# Shaping a nanobody against an Actinoplanes SH3 domain protein

The target is an SH3 domain-containing protein from Actinoplanes. Its site is a patch of strands and loops offering both aromatic side chains and exposed backbone.

Target sequence: MRARTGAALAAITLATGGLVATTASPAAASCSHAHSFLDGYIGFISGTDAALRVGPHHTGTACRIVDRAYYGDAAQYHCYTSGSTYNGWSTWTWVYVPSLNKSGWVNDALLYGRGAVEEC

Starting nanobody: QVQLQESGGGLVQPGGSLRLSCTASESSSNILANGWYRQISGKERELVARINVIRGSADYSDSVKGRFTITRDNTKNTVYLQMNSLKRGDTAVYYCNAFVLVGYKAEEIWGQGTQVTVSS

Structure prediction before any mutation:
Amino acid sequence: MRARTGAALAAITLATGGLVATTASPAAASCSHAHSFLDGYIGFISGTDAALRVGPHHTGTACRIVDRAYYGDAAQYHCYTSGSTYNGWSTWTWVYVPSLNKSGWVNDALLYGRGAVEEC
Amino acid sequence: QVQLQESGGGLVQPGGSLRLSCTASESSSNILANGWYRQISGKERELVARINVIRGSADYSDSVKGRFTITRDNTKNTVYLQMNSLKRGDTAVYYCNAFVLVGYKAEEIWGQGTQVTVSS
């Protein structure tokens, strides 16, 4: 009747095993970036078009494009981080685009108001 | 439908000041951005000043920097253009605009314009 009290032993084992760093290769890690809903302000795509990417890089290790949004498309800004430089801007915002029902990283040069104000 | 109404235009001497106002009609919580543009006779409409409604940051054309100030009163749904040190070259029809969220798109709307004449 106390099988669930043994969960503490599993937590200790996972903590030591979690240091293997098998979660990502260098390329996957650079395109696998944490994000959270910190801002929530509604803006829009201010460039002609904008790629939504899985990570905040368009060059070097260019992160895969999930979809594209276009001038005037509403975008909910979540948080920003540093990434590759595009049109003089090295900050990228994680956005949700309701017209696509998709999320991704967009370079701040392409976002009205230069994206989110809260850093991830 | 959101409508914009400008006021405050008129005749002023060189070196004088004017304050333009632009008030959005009812139910304007969806305004994302405001701007002032002008059309000098015989020329295309050009940006004068732009303000981000959320951040309050402003951009100005080089021809008006240091002389004009854009501000917004969110409680009155009103954007202002304070125009100081007016020159004959500032004579134009001044238009306010807004970007308004409609569904999943930011739509640009315009006021009817107000004449500013700088003459001695």

Every structure and binding outcome here is computed, not measured. Numbering is sequential along each chain, with no antibody scheme.

Initially, the binder's CDR1 touches target Phe44 and Tyr112, and CDR2 meets target Tyr41, Tyr112 and the backbone just beyond. CDR3 lies against target Phe44 and pairs with the backbone of target Gly72 and Ala74. Each mutant builds on the running best, beginning with this design.

## I54Y, R55D and A106K

What happens when a ring and two charge changes arrive together? The modelled interaction gets much weaker. No reliable pose emerges, so blame is uncertain, though lysine may crowd the spot where binder Ala106 meets target Phe44 and Gly72.

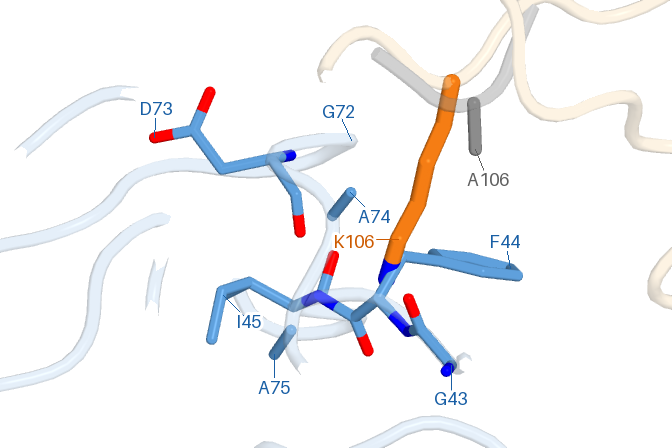
A106K overlaid on the earlier pose, with the old side chain gray, the new orange, and target residues including Phe44 and Gly72 blue. Dashes in these pictures mark polar contacts in a single prediction; only those that persist from model to model count as bonds in the text.

## R55M and Y104A

How does the binder fare without this arginine and tyrosine? Predicted binding is far weaker, and the pose uncertain. Arginine's hydrogen bonds to target backbone and tyrosine's contact with target Pro98 and Ser99 are both plausible losses.

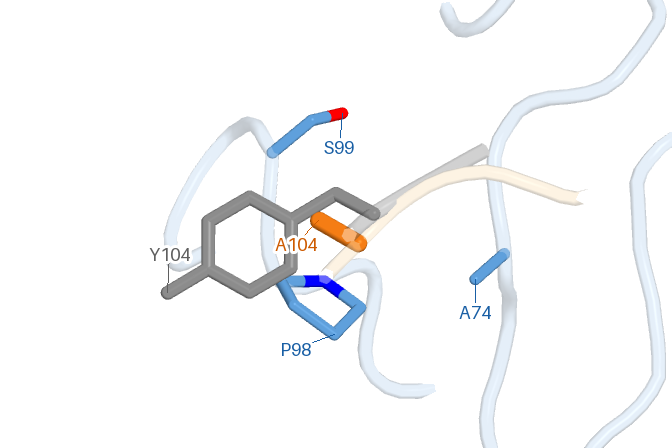
Y104A beside target Ala74, Pro98 and Ser99.

## L32I, A33E and Y104N

What about reshaping CDR1 while shrinking position 104? This weakens the modelled interaction. Binder Glu33 gains a hydrogen bond to target Tyr112 and binder Asn104 retains tyrosine's contacts, but binder Ile32 loses target Phe44. Poorer packing may outweigh the added bond.

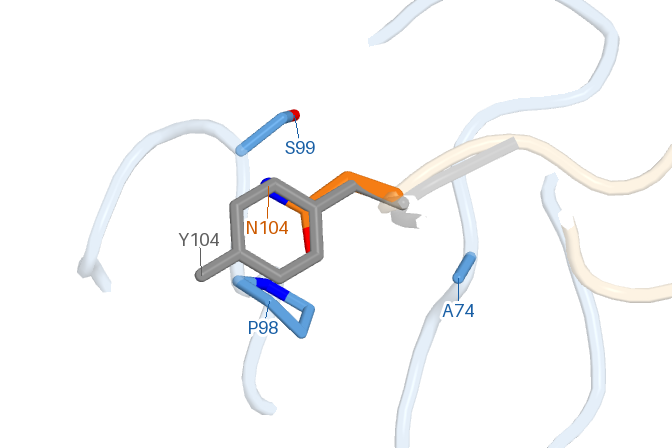
Y104N near target Ala74, Pro98 and Ser99.

## A33V, I54Q and S57T

What do two branched residues and an amide bring? The modelled interaction gets stronger, making this the running best.

Binder Gln54 keeps isoleucine's contact with target Tyr41 and also reaches target Ile42, hydrogen bonding to its backbone. Binder Val33 still touches target Tyr112, while binder Thr57 has no lasting contact. The amide's bond is a plausible contributor, but this mutant cannot separate the three.

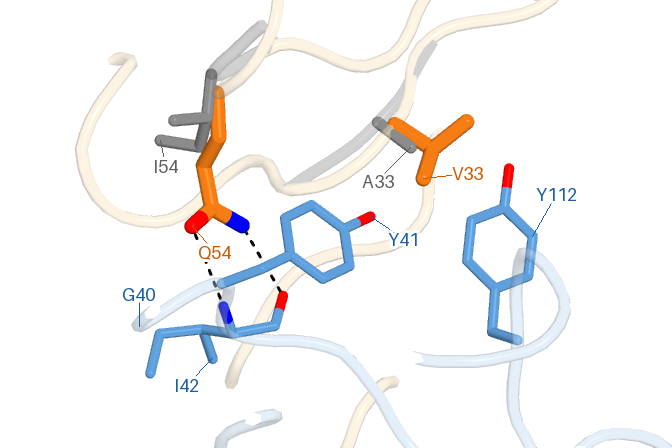
I54Q and A33V with target Tyr41, Ile42 and Tyr112, the old binder overlaid on the new pose.

## A58L

How does a larger hydrophobic residue fare here in CDR2? Predicted binding strengthens, and A58L is carried forward. Neither alanine nor leucine consistently touches the target, so contacts do not explain the gain.

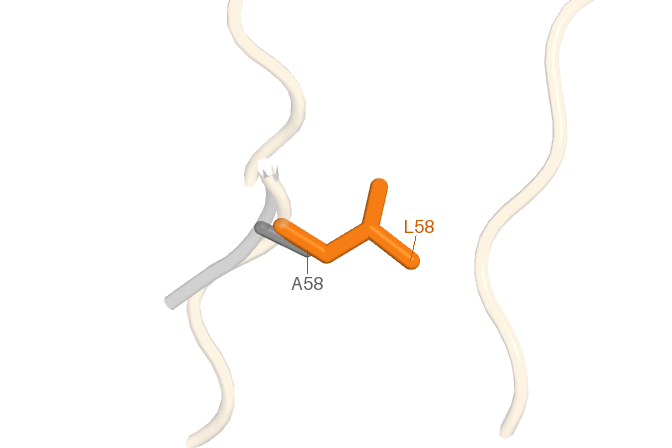
A58L, with no target residue near enough to draw.

## L32P, L101Y and A106R

What follows from proline in CDR1 and more bulk in CDR3? The modelled interaction becomes much weaker. Binder Tyr101 and Arg106 add hydrogen bonds, but the pose shifts: binder positions 32, 33 and 52 lose target Phe44, Tyr112 and Tyr41, respectively. The new bonds apparently cannot repay those losses.

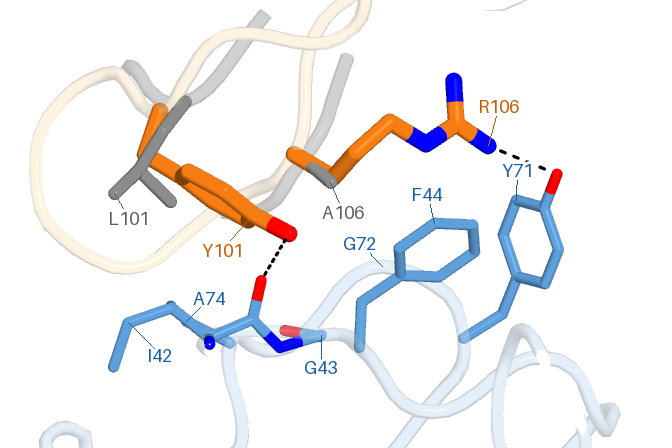
A106R and L101Y among target Ile42, Phe44, Tyr71 and Ala74.

## Q54L

Can leucine stand in for glutamine? The computed interaction weakens sharply. Leucine still touches target Tyr41 but loses target Ile42, and its side chain cannot hydrogen bond. This lone substitution suggests that the amide matters.

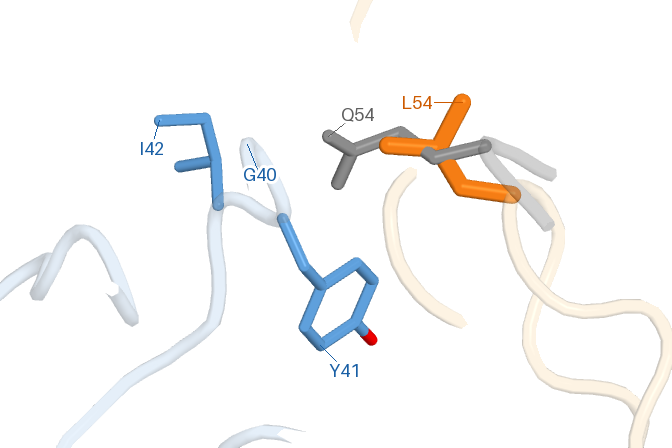
Q54L beside target Gly40, Tyr41 and Ile42.

## Y104W

What does a larger ring do in CDR3? The modelled interaction is essentially unchanged, so tyrosine stays. Both residues pair with the backbone of target Ala74 and rest against target Pro98 and Ser99. Tryptophan's extra contact with that alanine seems to add little.

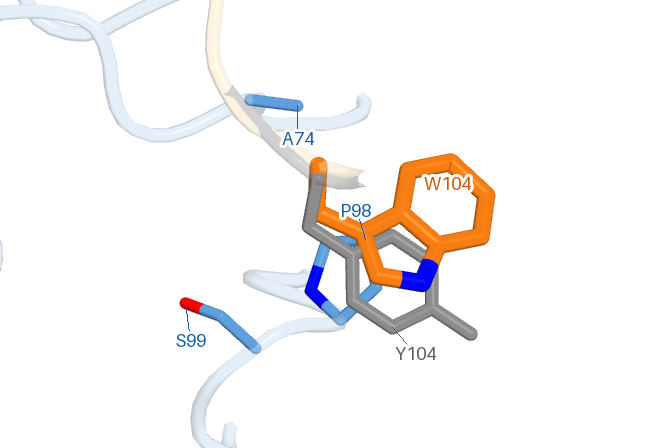
Y104W with target Ala74, Pro98 and Ser99.

## R55W

And tryptophan in CDR2? Predicted binding gets weaker. In the running best, binder Arg55 forms a salt bridge with target Asp39 and touches target Tyr41 and Val117. Tryptophan keeps only the tyrosine contact, and its bulk may be awkward here.

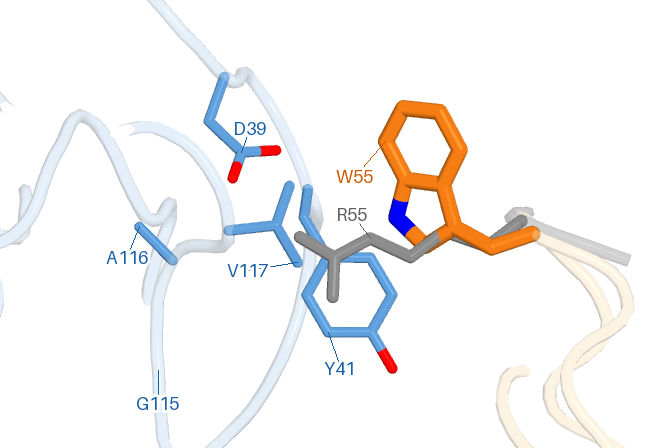
R55W near target Asp39, Tyr41 and Val117.

## R55Y, Y104Q and A106P

What if tyrosine, glutamine and proline enter together? The modelled interaction is far weaker, with no dependable pose. Proline lacks a backbone NH and could disrupt pairing with target Gly72, although the other substitutions may share responsibility.

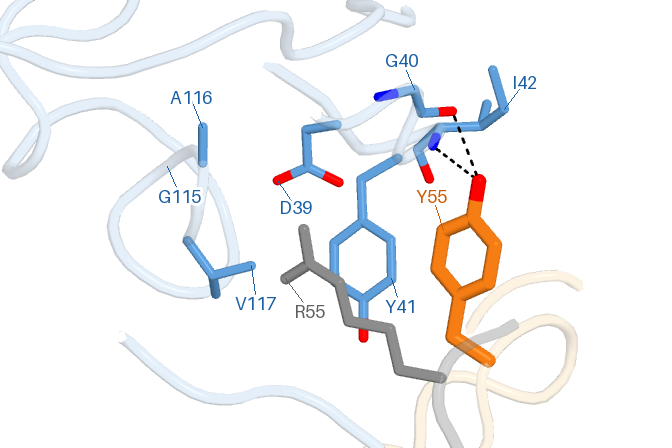
R55Y with target Asp39, Tyr41 and Val117.

## N52D and Q54I

How does CDR2 respond to an acid and the original isoleucine? The computed interaction weakens. Binder Asp52 preserves asparagine's hydrogen bond to target Tyr41, whereas binder Ile54 loses target Ile42. That echoes Q54L, though the added charge may also count.

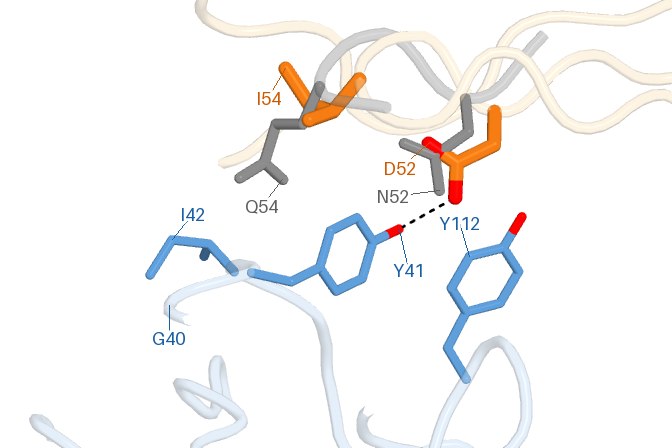
N52D and Q54I beside target Tyr41, Ile42 and Tyr112.

## F99A, L101T and A106V

What comes of redistributing bulk within CDR3? A much weaker modelled interaction results. Binder Val106 keeps its backbone pairing and binder Thr101 remains marginal, but binder positions 99 and 32 both lose target Phe44. Binder Lys105 also loses its bond to target Tyr71. Uncovering the target's phenylalanine is a likely cost.

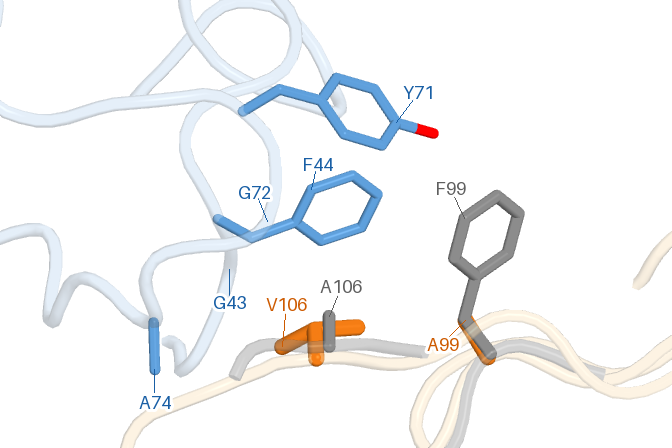
A106V and F99A around target Phe44, Tyr71 and Gly72.

## N52T, F99W and Y104Q

Suppose position 99 grows instead, alongside two polar substitutions? Predicted binding weakens. Binder Trp99 keeps target Phe44 and adds target Tyr71, and binder Gln104 retains tyrosine's contacts. Binder Thr52, however, only grazes target Tyr41, perhaps too short to replace asparagine.

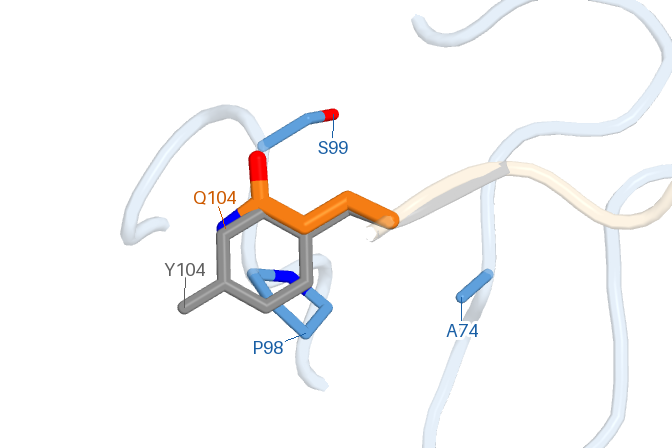
Y104Q beside target Ala74, Pro98 and Ser99.

## R55G and E107I

What happens when two opposite charges go? The modelled interaction grows stronger, and this mutant becomes the running best.

Neither new residue, in CDR2 or CDR3, steadily touches the target. The salt bridge to target Asp39 disappears, binder Leu32 leaves target Phe44, and binder Asn52 moves its hydrogen bond from target Tyr41 to Tyr112. Glycine may let CDR2 settle differently, but neither substitution is tested alone. Arginine is evidently dispensable here, so lost charge may not be the whole explanation for R55W.

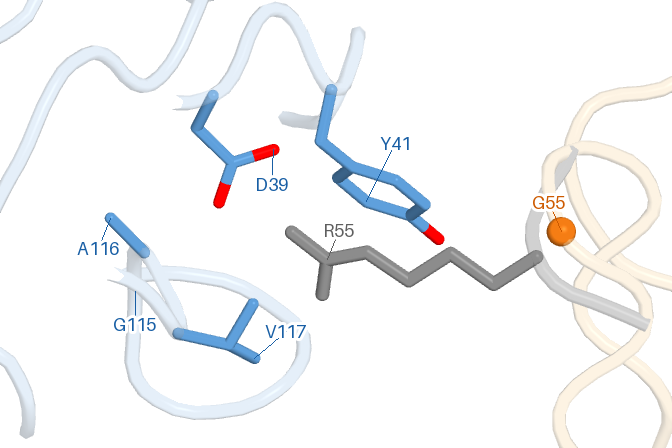
R55G near target Asp39, Tyr41 and Val117.

## V33L

What does one more carbon do in CDR1? It greatly weakens the modelled interaction. The pose shifts, binder positions 33 and 52 lose target Tyr112, and binder Gln54 loses target Tyr41. Despite new hydrogen bonds from binder Asn34, leucine seems the wrong shape for valine's place.

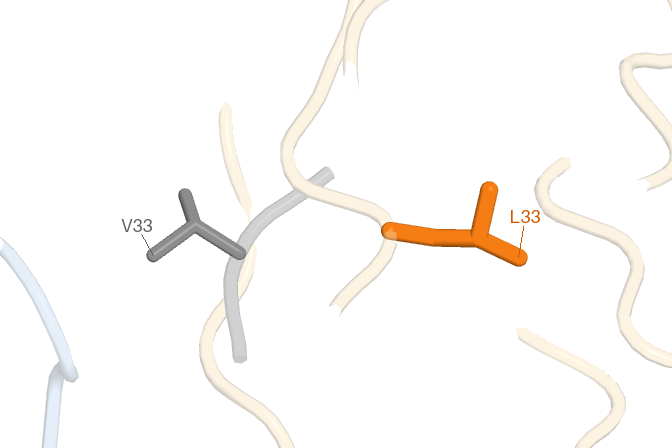
V33L, with the old binder overlaid on the new pose and no target residue near enough to draw.

## Q54K

Can lysine, also long and polar, replace glutamine? Predicted binding is much weaker. Lysine keeps target Tyr41 but loses both the contact and the backbone hydrogen bond with target Ile42, suggesting that polarity alone is insufficient.

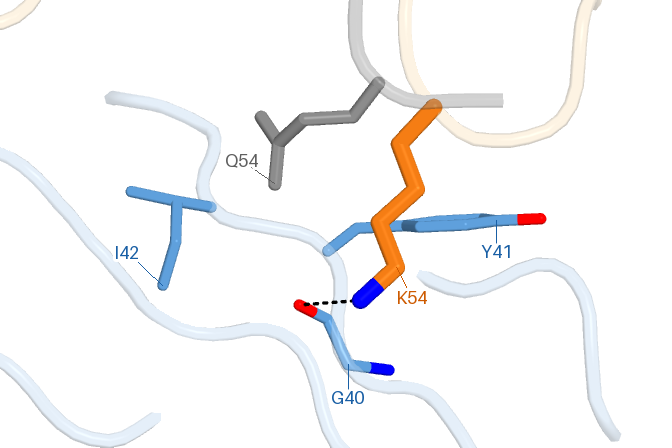
Q54K beside target Gly40, Tyr41 and Ile42.

## What this target wants

The overall best carries A33V, I54Q, R55G, S57T, A58L and E107I. Its pose is confidently predicted, and its modelled interaction is far stronger than the starting design's.

Final sequence: QVQLQESGGGLVQPGGSLRLSCTASESSSNILVNGWYRQISGKERELVARINVQGGTLDYSDSVKGRFTITRDNTKNTVYLQMNSLKRGDTAVYYCNAFVLVGYKAIEIWGQGTQVTVSS

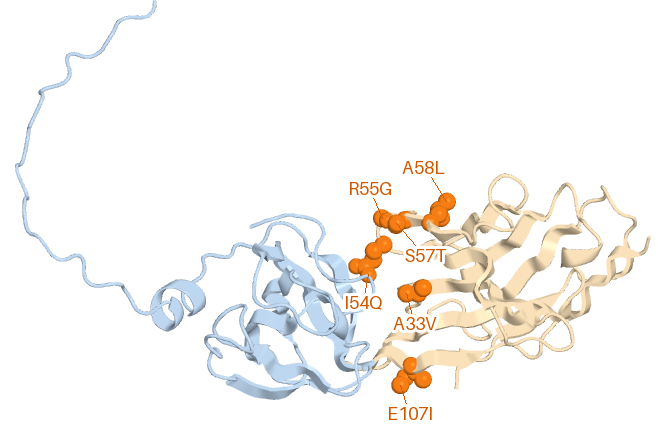
The final complex, with the target pale blue, the binder pale orange and the substituted side chains as orange spheres.

The predictions favor glutamine at binder position 54, bonding to the backbone of target Ile42, and binder Val33 and Asn52 against target Tyr112. In CDR3 they favor an aromatic residue at 99 and a small one at 106 over target Phe44, although these were only varied in combinations. Binder positions 104 and 106 pair with the backbone of target Ala74 and Gly72, with tyrosine or tryptophan serving equally at 104. Binder Lys105, never varied, supplies a salt bridge to target Asp73.

The models also favor binder Leu58 and the Gly55 and Ile107 pair, without steady contacts to explain why. They disfavor leucine at binder position 33, leucine or lysine at 54, tryptophan at 55, and combinations that gain hydrogen bonds while giving up contact with the target's aromatic rings.